Side chain choices in a nanobody against SicP

SicP is a bacterial chaperone from Pseudomonadota. The site considered here was mostly helical, with hydrophobic residues lying among acidic and basic ones.

Target sequence: MNTMDMHKEYLALLGERLGLPLSFDDNRQCLLMLDEQLLLALQADDQGWTLRGLLGKVSPDRGAAFWRELLMMNLELHAQRAGALAYEPEAQALLYLERIEEPGDTAAVFERLEIFTNRQEKLSAMVRDTEQLRGK

Starting nanobody: EVQLVESGGGLVQPGGSLRLSCAASGFTLEDYSMSWVRQAPGKGLEWIGRISVDGSTNYNPSLKSLVTISRDNSKNTLYLQMNSLRAEDTATYYCAREDRLSRGGLGIWGQGTTVTVSS

The predicted pose of the binder on its target:
Amino acid sequence: MNTMDMHKEYLALLGERLGLPLSFDDNRQCLLMLDEQLLLALQADDQGWTLRGLLGKVSPDRGAAFWRELLMMNLELHAQRAGALAYEPEAQALLYLERIEEPGDTAAVFERLEIFTNRQEKLSAMVRDTEQLRGK
Amino acid sequence: EVQLVESGGGLVQPGGSLRLSCAASGFTLEDYSMSWVRQAPGKGLEWIGRISVDGSTNYNPSLKSLVTISRDNSKNTLYLQMNSLRAEDTATYYCAREDRLSRGGLGIWGQGTTVTVSS
């Protein structure tokens, strides 16, 4: 079984667990909305998965203090051996990224995804708090 | 091994207060949303409330004035404070780890601790 066949199998098993018919699109991506509010993308390639979680829409003209705080959050994420915050300017989207390089069995992949979405939820709240500082 | 262990139950007089503990091992409590649920003898499960990963809490409206959920991340422990206890609060109390990717939403449960409210 090649790596892409394994990714398709894992995505199908995730869909069964969630009660949704999941599949990768032509760009090897699957979009998910969990808890009616957590939007994330699962991107597959030959080596593993990239997880991209939306944290919020953020104007690029926020002040230096806001962006500095996000970089400090990245320092802590790195210390925890977690993922990273990133900004996609065309969509004005603040993202949380994690990489799964060599996924183990399906239980291991699903546990990693569970923790990812919990981190996405927590980070979204922290970003909202940081936006309040700019508004003051 | 992922495990949840409740403690702090026992006999308490009506009008009294009690704090239950839920010790987590095998995972970091702070990384998950957590729930408290109870089951009175001969009755179905009743959801008490939850604490989210961001620290916000939500409670069953019928119990909101009587209960408080908190956690101590340094002890990897979840708490349920109960006040003004009544005979109908006699139940086995469970903590549960919320599991977003499970259809039931609650994946891992403790064994429970029993609270008896009696004169």

All structures and outcomes below were computed predictions, untested by experiment. Numbering ran sequentially along each chain, without an antibody scheme. Each design was compared with its parent, the best binder so far, and only improvements were carried forward.

The first design changed aspartate 31 to leucine in the binder's CDR1 loop. Asp31 had made a backbone hydrogen bond to target Asn118. This variant was predicted to be a stronger binder and became the parent. Leu31 kept the bond and also lay against target Arg119, probably benefiting from the hydrocarbon part of that long side chain.

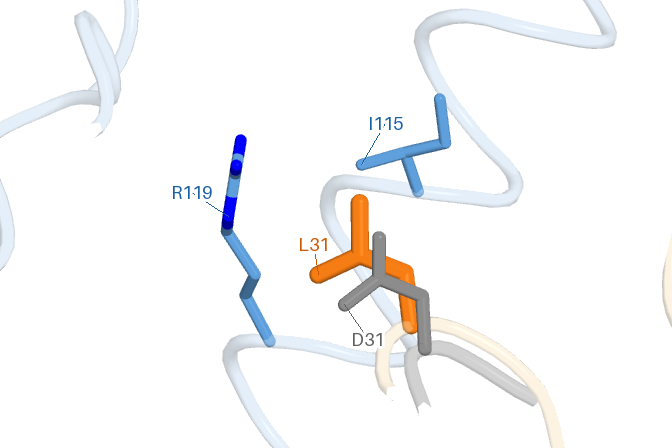
Aspartate 31 to leucine, with the old side chain gray, the new one orange, and target Ile115 and Arg119 blue. Only one of the repeated predictions is pictured each time, with dashes for its possible hydrogen bonds; the description keeps to bonds found in a majority of the models.

In CDR3, leucine 101 to threonine replaced a residue that touched target Leu113 and Glu114 and made a backbone hydrogen bond to the latter. Versus the parent, predicted binding was far worse. The binder could not be placed reliably, perhaps because threonine was too short and polar for this hydrophobic patch.

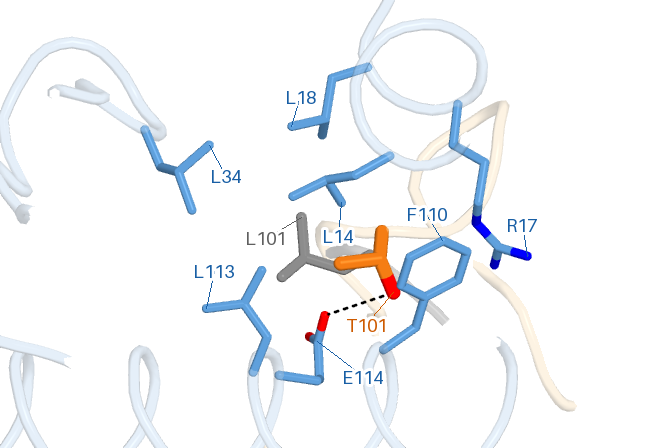
Leucine 101 to threonine, near target Leu14, Phe110, Leu113 and Glu114.

Tyrosine 32 to phenylalanine came with aspartate 99 to glutamate. Tyr32 had rested on target Ile115, and Asp99 had sat near the like charge of target Glu114. Carrying both mutations, the binder was predicted to bind better and became the parent. The new residues had the same contacts, which left the gain unexplained and neither mutation with individual credit.

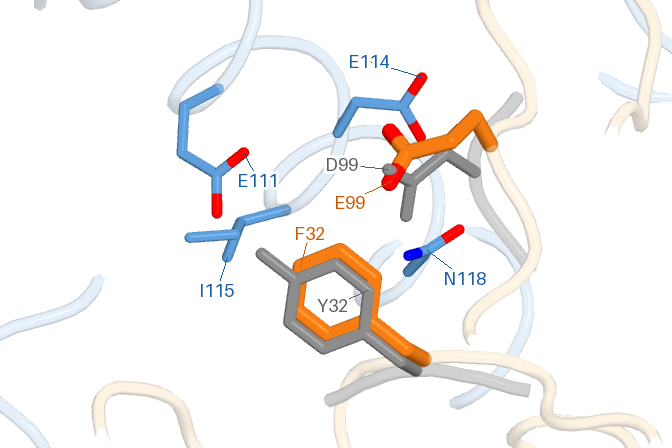
Tyrosine 32 to phenylalanine and aspartate 99 to glutamate, near target Glu114 and Ile115.

Leucine 101 to arginine altered the side chain nestled against target Leu14, Phe110, Leu113 and Glu114. It was likely a large setback. No dependable complex emerged, plausibly because burying a charge among hydrophobic residues is costly.

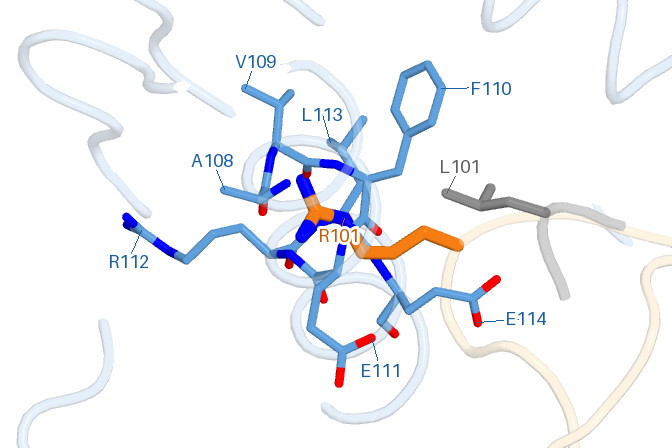
Leucine 101 to arginine, overlaid on the parent's pose near target Phe110, Leu113 and Glu114.

Arginine 97 to lysine was paired with arginine 100 to histidine, both in CDR3. Arg97 had formed a salt bridge with target Glu111. Arg100 had bridged target Asp35 and Glu121, hydrogen bonded to Glu114, Thr117 and Asn118, and lain against Leu34 and Leu38. The variant was a far weaker binder in the prediction, with no trustworthy placement. Disruption of these polar contacts was a likely cause, though the two effects could not be separated.

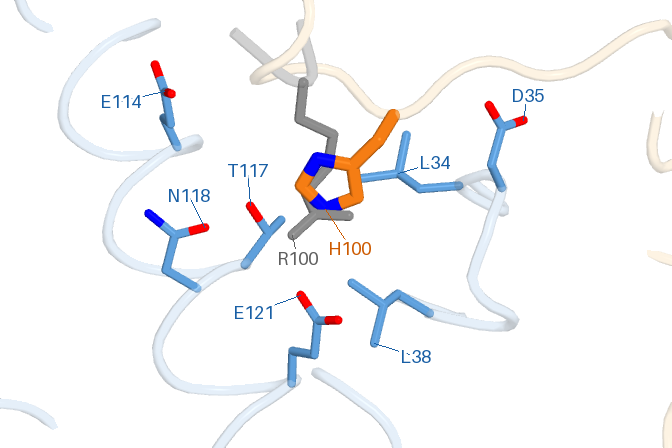
Arginine 100 to histidine, near target Asp35, Thr117 and Glu121.

Glutamate 30 to threonine accompanied leucine 31 to glutamate. Glu30 had formed a salt bridge with target Lys122, while Leu31 had contacted target Asn118 and Arg119. Versus the parent, the design was computed to bind about equally well, and was not kept. Thr30 had no steady partner, but Glu31 bridged target Arg119 and touched Ile115. One salt bridge may have compensated for the other.

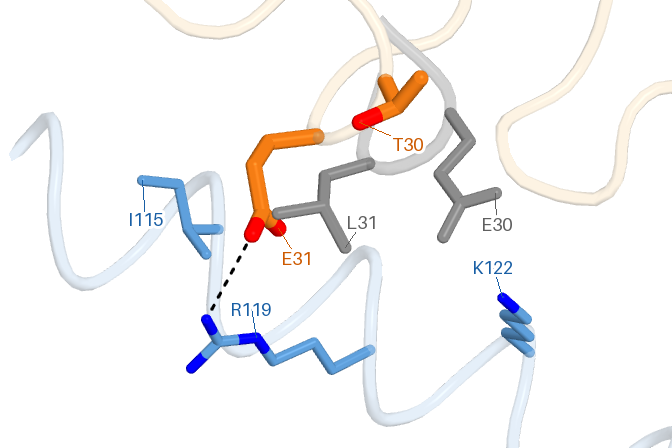
Glutamate 30 to threonine and leucine 31 to glutamate, near target Ile115, Arg119 and Lys122.

Aspartate 54 to glutamate, in CDR2, came with serine 102 to asparagine, in CDR3. Asp54 had grazed target Ala125, and Ser102 had brushed target Arg17 and Glu114. Carrying both, the binder was expected to bind like the parent, which stayed. Asn102 remained peripheral. Glu54 met target Ala125 and bridged Arg128 but approached Glu121, so attraction and repulsion may have cancelled.

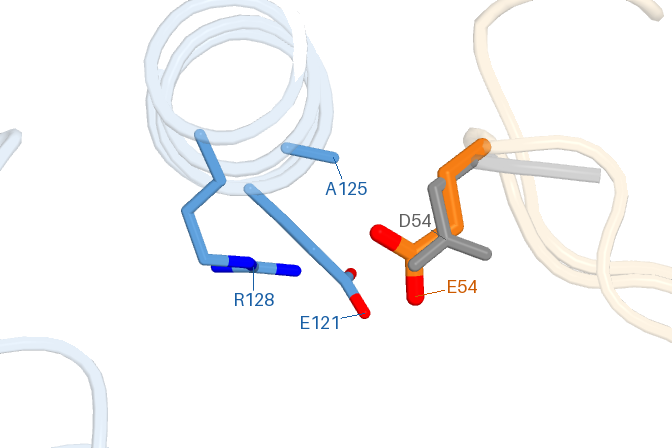
Aspartate 54 to glutamate, near target Glu121, Ala125 and Arg128.

Leucine 31 to valine and phenylalanine 32 to tyrosine changed residues resting on target Arg119 and Ile115, respectively. The pair was likely a setback. Both new residues touched target Ile115, but the Arg119 contact disappeared, as did the bridge from binder Arg97 to target Glu111. Either loss could have mattered.

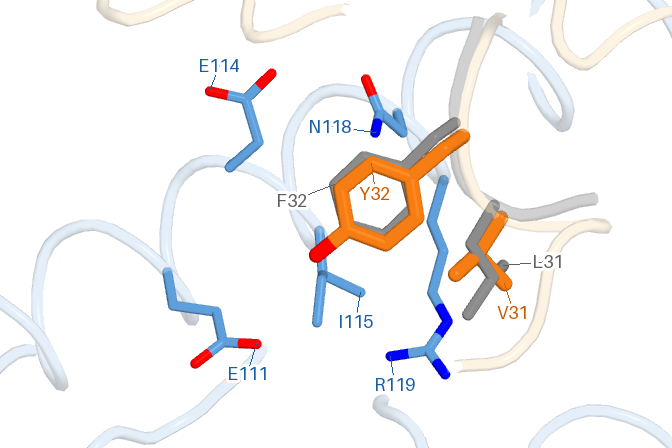
Leucine 31 to valine and phenylalanine 32 to tyrosine, near target Glu111, Ile115 and Arg119.

Leucine 31 to histidine changed the neighbor of target Arg119 alone. This variant was modelled as a weaker binder than the parent. His31 leaned on target Ile115 instead, while binder Glu30 lost target Lys122 and binder Val53 lost target Glu121. The ring may have unsettled the surrounding contacts.

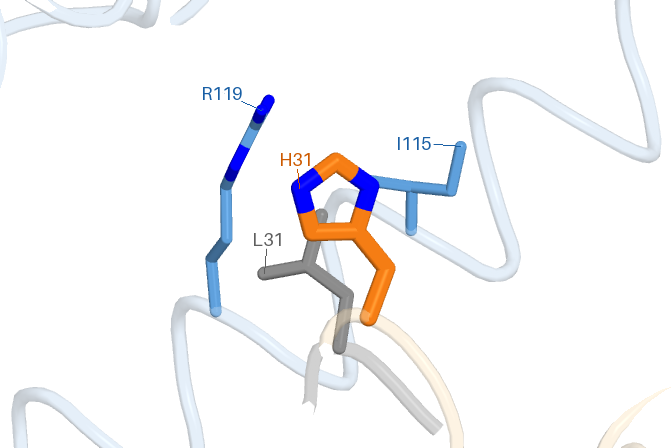
Leucine 31 to histidine, near target Ile115 and Arg119.

Leucine 101 to proline replaced the residue that sat on the patch around target Phe110 and made a backbone hydrogen bond to Glu114. Versus the parent, it was predicted to bind far worse, and its position was uncertain. Proline lacks both leucine's reach and a backbone amide hydrogen, so packing and bonding may both have suffered.

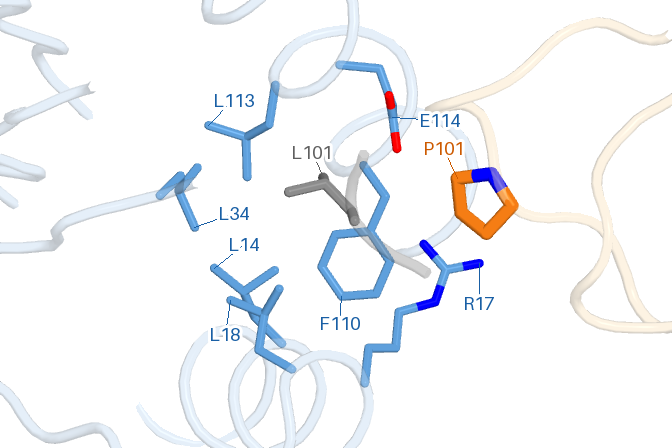
Leucine 101 to proline, overlaid on the parent's pose near target Leu14, Phe110 and Glu114.

Arginine 97 to serine changed the partner of target Glu111. Carrying it, the binder was expected to bind far worse than the parent. No reliable arrangement was found, presumably because a short, neutral side chain could not supply the salt bridge.

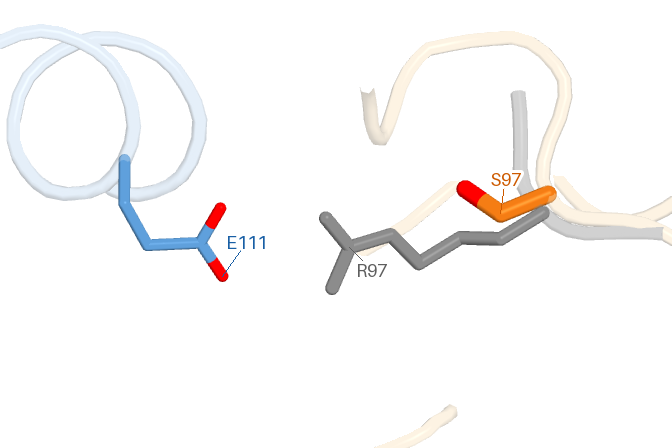
Arginine 97 to serine, overlaid on the parent's pose near target Glu111.

Phenylalanine 32 to leucine was combined with arginine 100 to lysine. Phe32 had touched target Ile115, and Arg100 had linked target Asp35 and Glu121. The combination was likely a severe setback, and the binding geometry was unresolved. Lysine keeps the charge but lacks arginine's broad hydrogen bonding group, a possible cause, although binder Leu32 may have contributed.

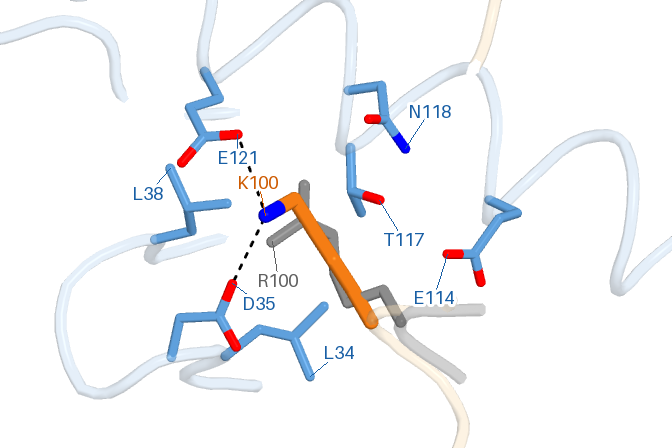
Arginine 100 to lysine, near target Asp35, Asn118 and Glu121.

Leucine 31 to serine again altered the residue contacting target Asn118 and Arg119. The variant was predicted to be a weaker binder than the parent. Ser31 kept the backbone bond but apparently could not reach target Arg119. As with histidine, binder Glu30 and Val53 each lost a partner.

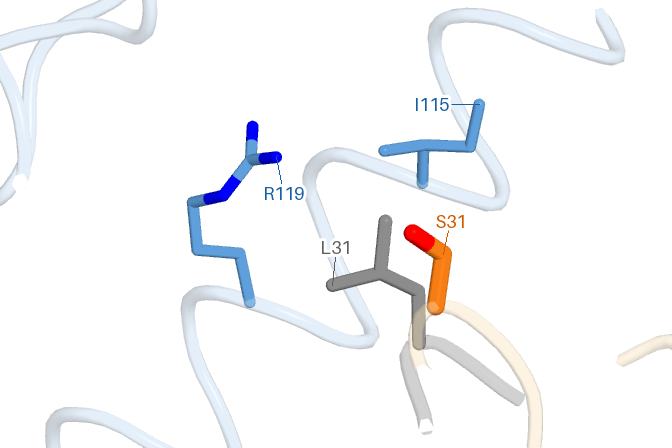
Leucine 31 to serine, near target Ile115 and Arg119.

Aspartate 54 to threonine changed a residue that only skimmed target Ala125. Versus the parent, this design was computed to bind better, and it became the new parent. Thr54 settled against target Ala125, and binder Phe32 gained contact with target Glu114. Glutamate had also reached Ala125, so the benefit may have come from packing without a negative charge near target Glu121.

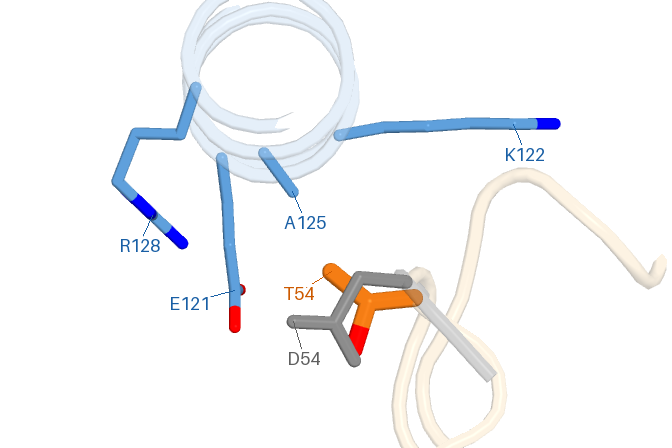
Aspartate 54 to threonine, near target Glu121, Lys122, Ala125 and Arg128.

Glutamate 98 to tyrosine came with arginine 100 to histidine. Glu98 had hardly reached target Glu114, whereas Arg100 had bridged target Asp35 and Glu121. Carrying both, the binder was predicted to bind far worse than the parent. Tyr98 stayed marginal, and His100 hydrogen bonded to both acids without salt bridges. Losing that charge was a plausible cause, though this design did not isolate it.

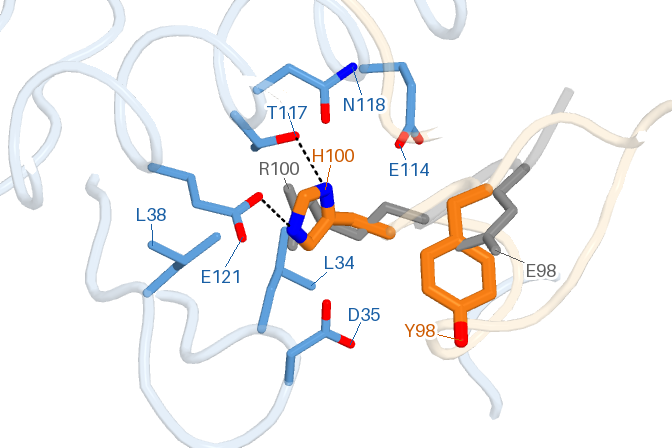
Glutamate 98 to tyrosine and arginine 100 to histidine, near target Asp35, Glu114 and Glu121.

Arginine 97 to histidine replaced the residue paired with target Glu111. It was likely a large setback. His97 found no stable partner, and binder Ser102 and Arg103 lost hydrogen bonds to target Arg17, suggesting that the salt bridge had helped position CDR3.

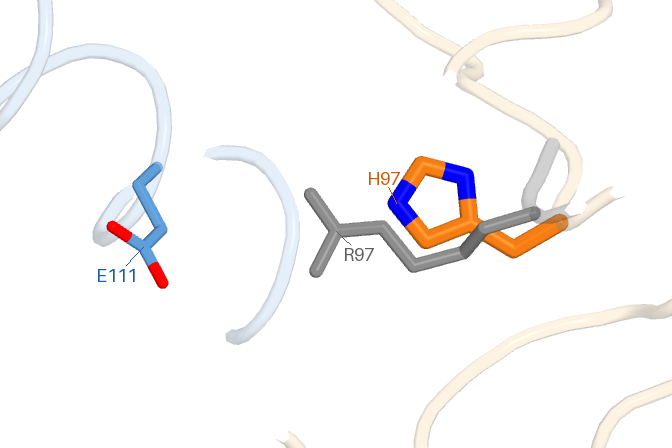
Arginine 97 to histidine, near target Glu111.

Arginine 100 to methionine changed only the residue spanning target Leu34, Asp35, Leu38 and Glu121. This variant was modelled as a far weaker binder than the parent. Met100 retained the leucine contacts and the backbone bond to target Glu114, but lost the salt bridges and other hydrogen bonds. Packing alone was apparently insufficient here.

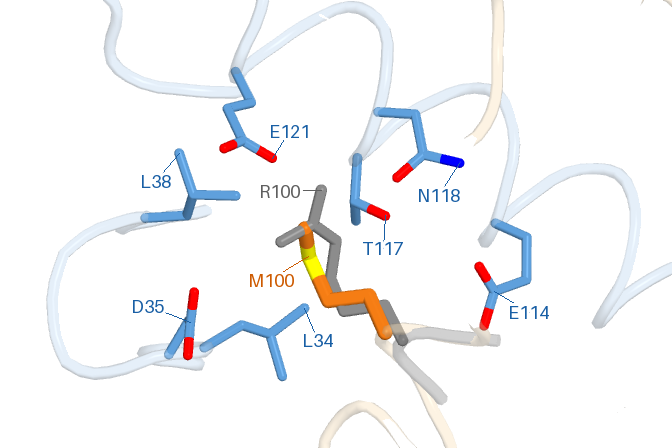
Arginine 100 to methionine, near target Leu34, Asp35, Leu38 and Glu121.

The best design combined aspartate 31 to leucine, tyrosine 32 to phenylalanine, aspartate 54 to threonine and aspartate 99 to glutamate. It was predicted to bind far better than the start, with a confidently modelled interface in which binder Glu99 formed a salt bridge with target Arg17.

Its sequence: EVQLVESGGGLVQPGGSLRLSCAASGFTLELFSMSWVRQAPGKGLEWIGRISVTGSTNYNPSLKSLVTISRDNSKNTLYLQMNSLRAEDTATYYCAREERLSRGGLGIWGQGTTVTVSS

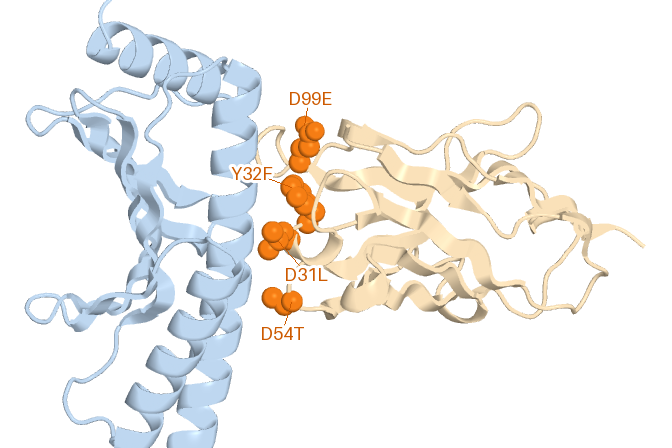
The final complex, with SicP pale blue, the nanobody pale orange, and side chains that differ from the start as orange spheres.

The predictions favored a binder anchored by CDR3: Arg97 paired with target Glu111, Arg100 between target Asp35 and Glu121, and Leu101 against target Leu14, Phe110 and Leu113. Every design that altered one of these fared far worse, which argued against shorter or neutral replacements for the arginines, and against polar, charged or proline replacements for the leucine.

Around that core, the predictions favored a residue at binder position 31 that reached target Arg119, such as leucine, over aspartate, serine or histidine. They also favored a small, neutral threonine at position 54 against target Ala125 and, taken together, phenylalanine at 32 and glutamate at 99.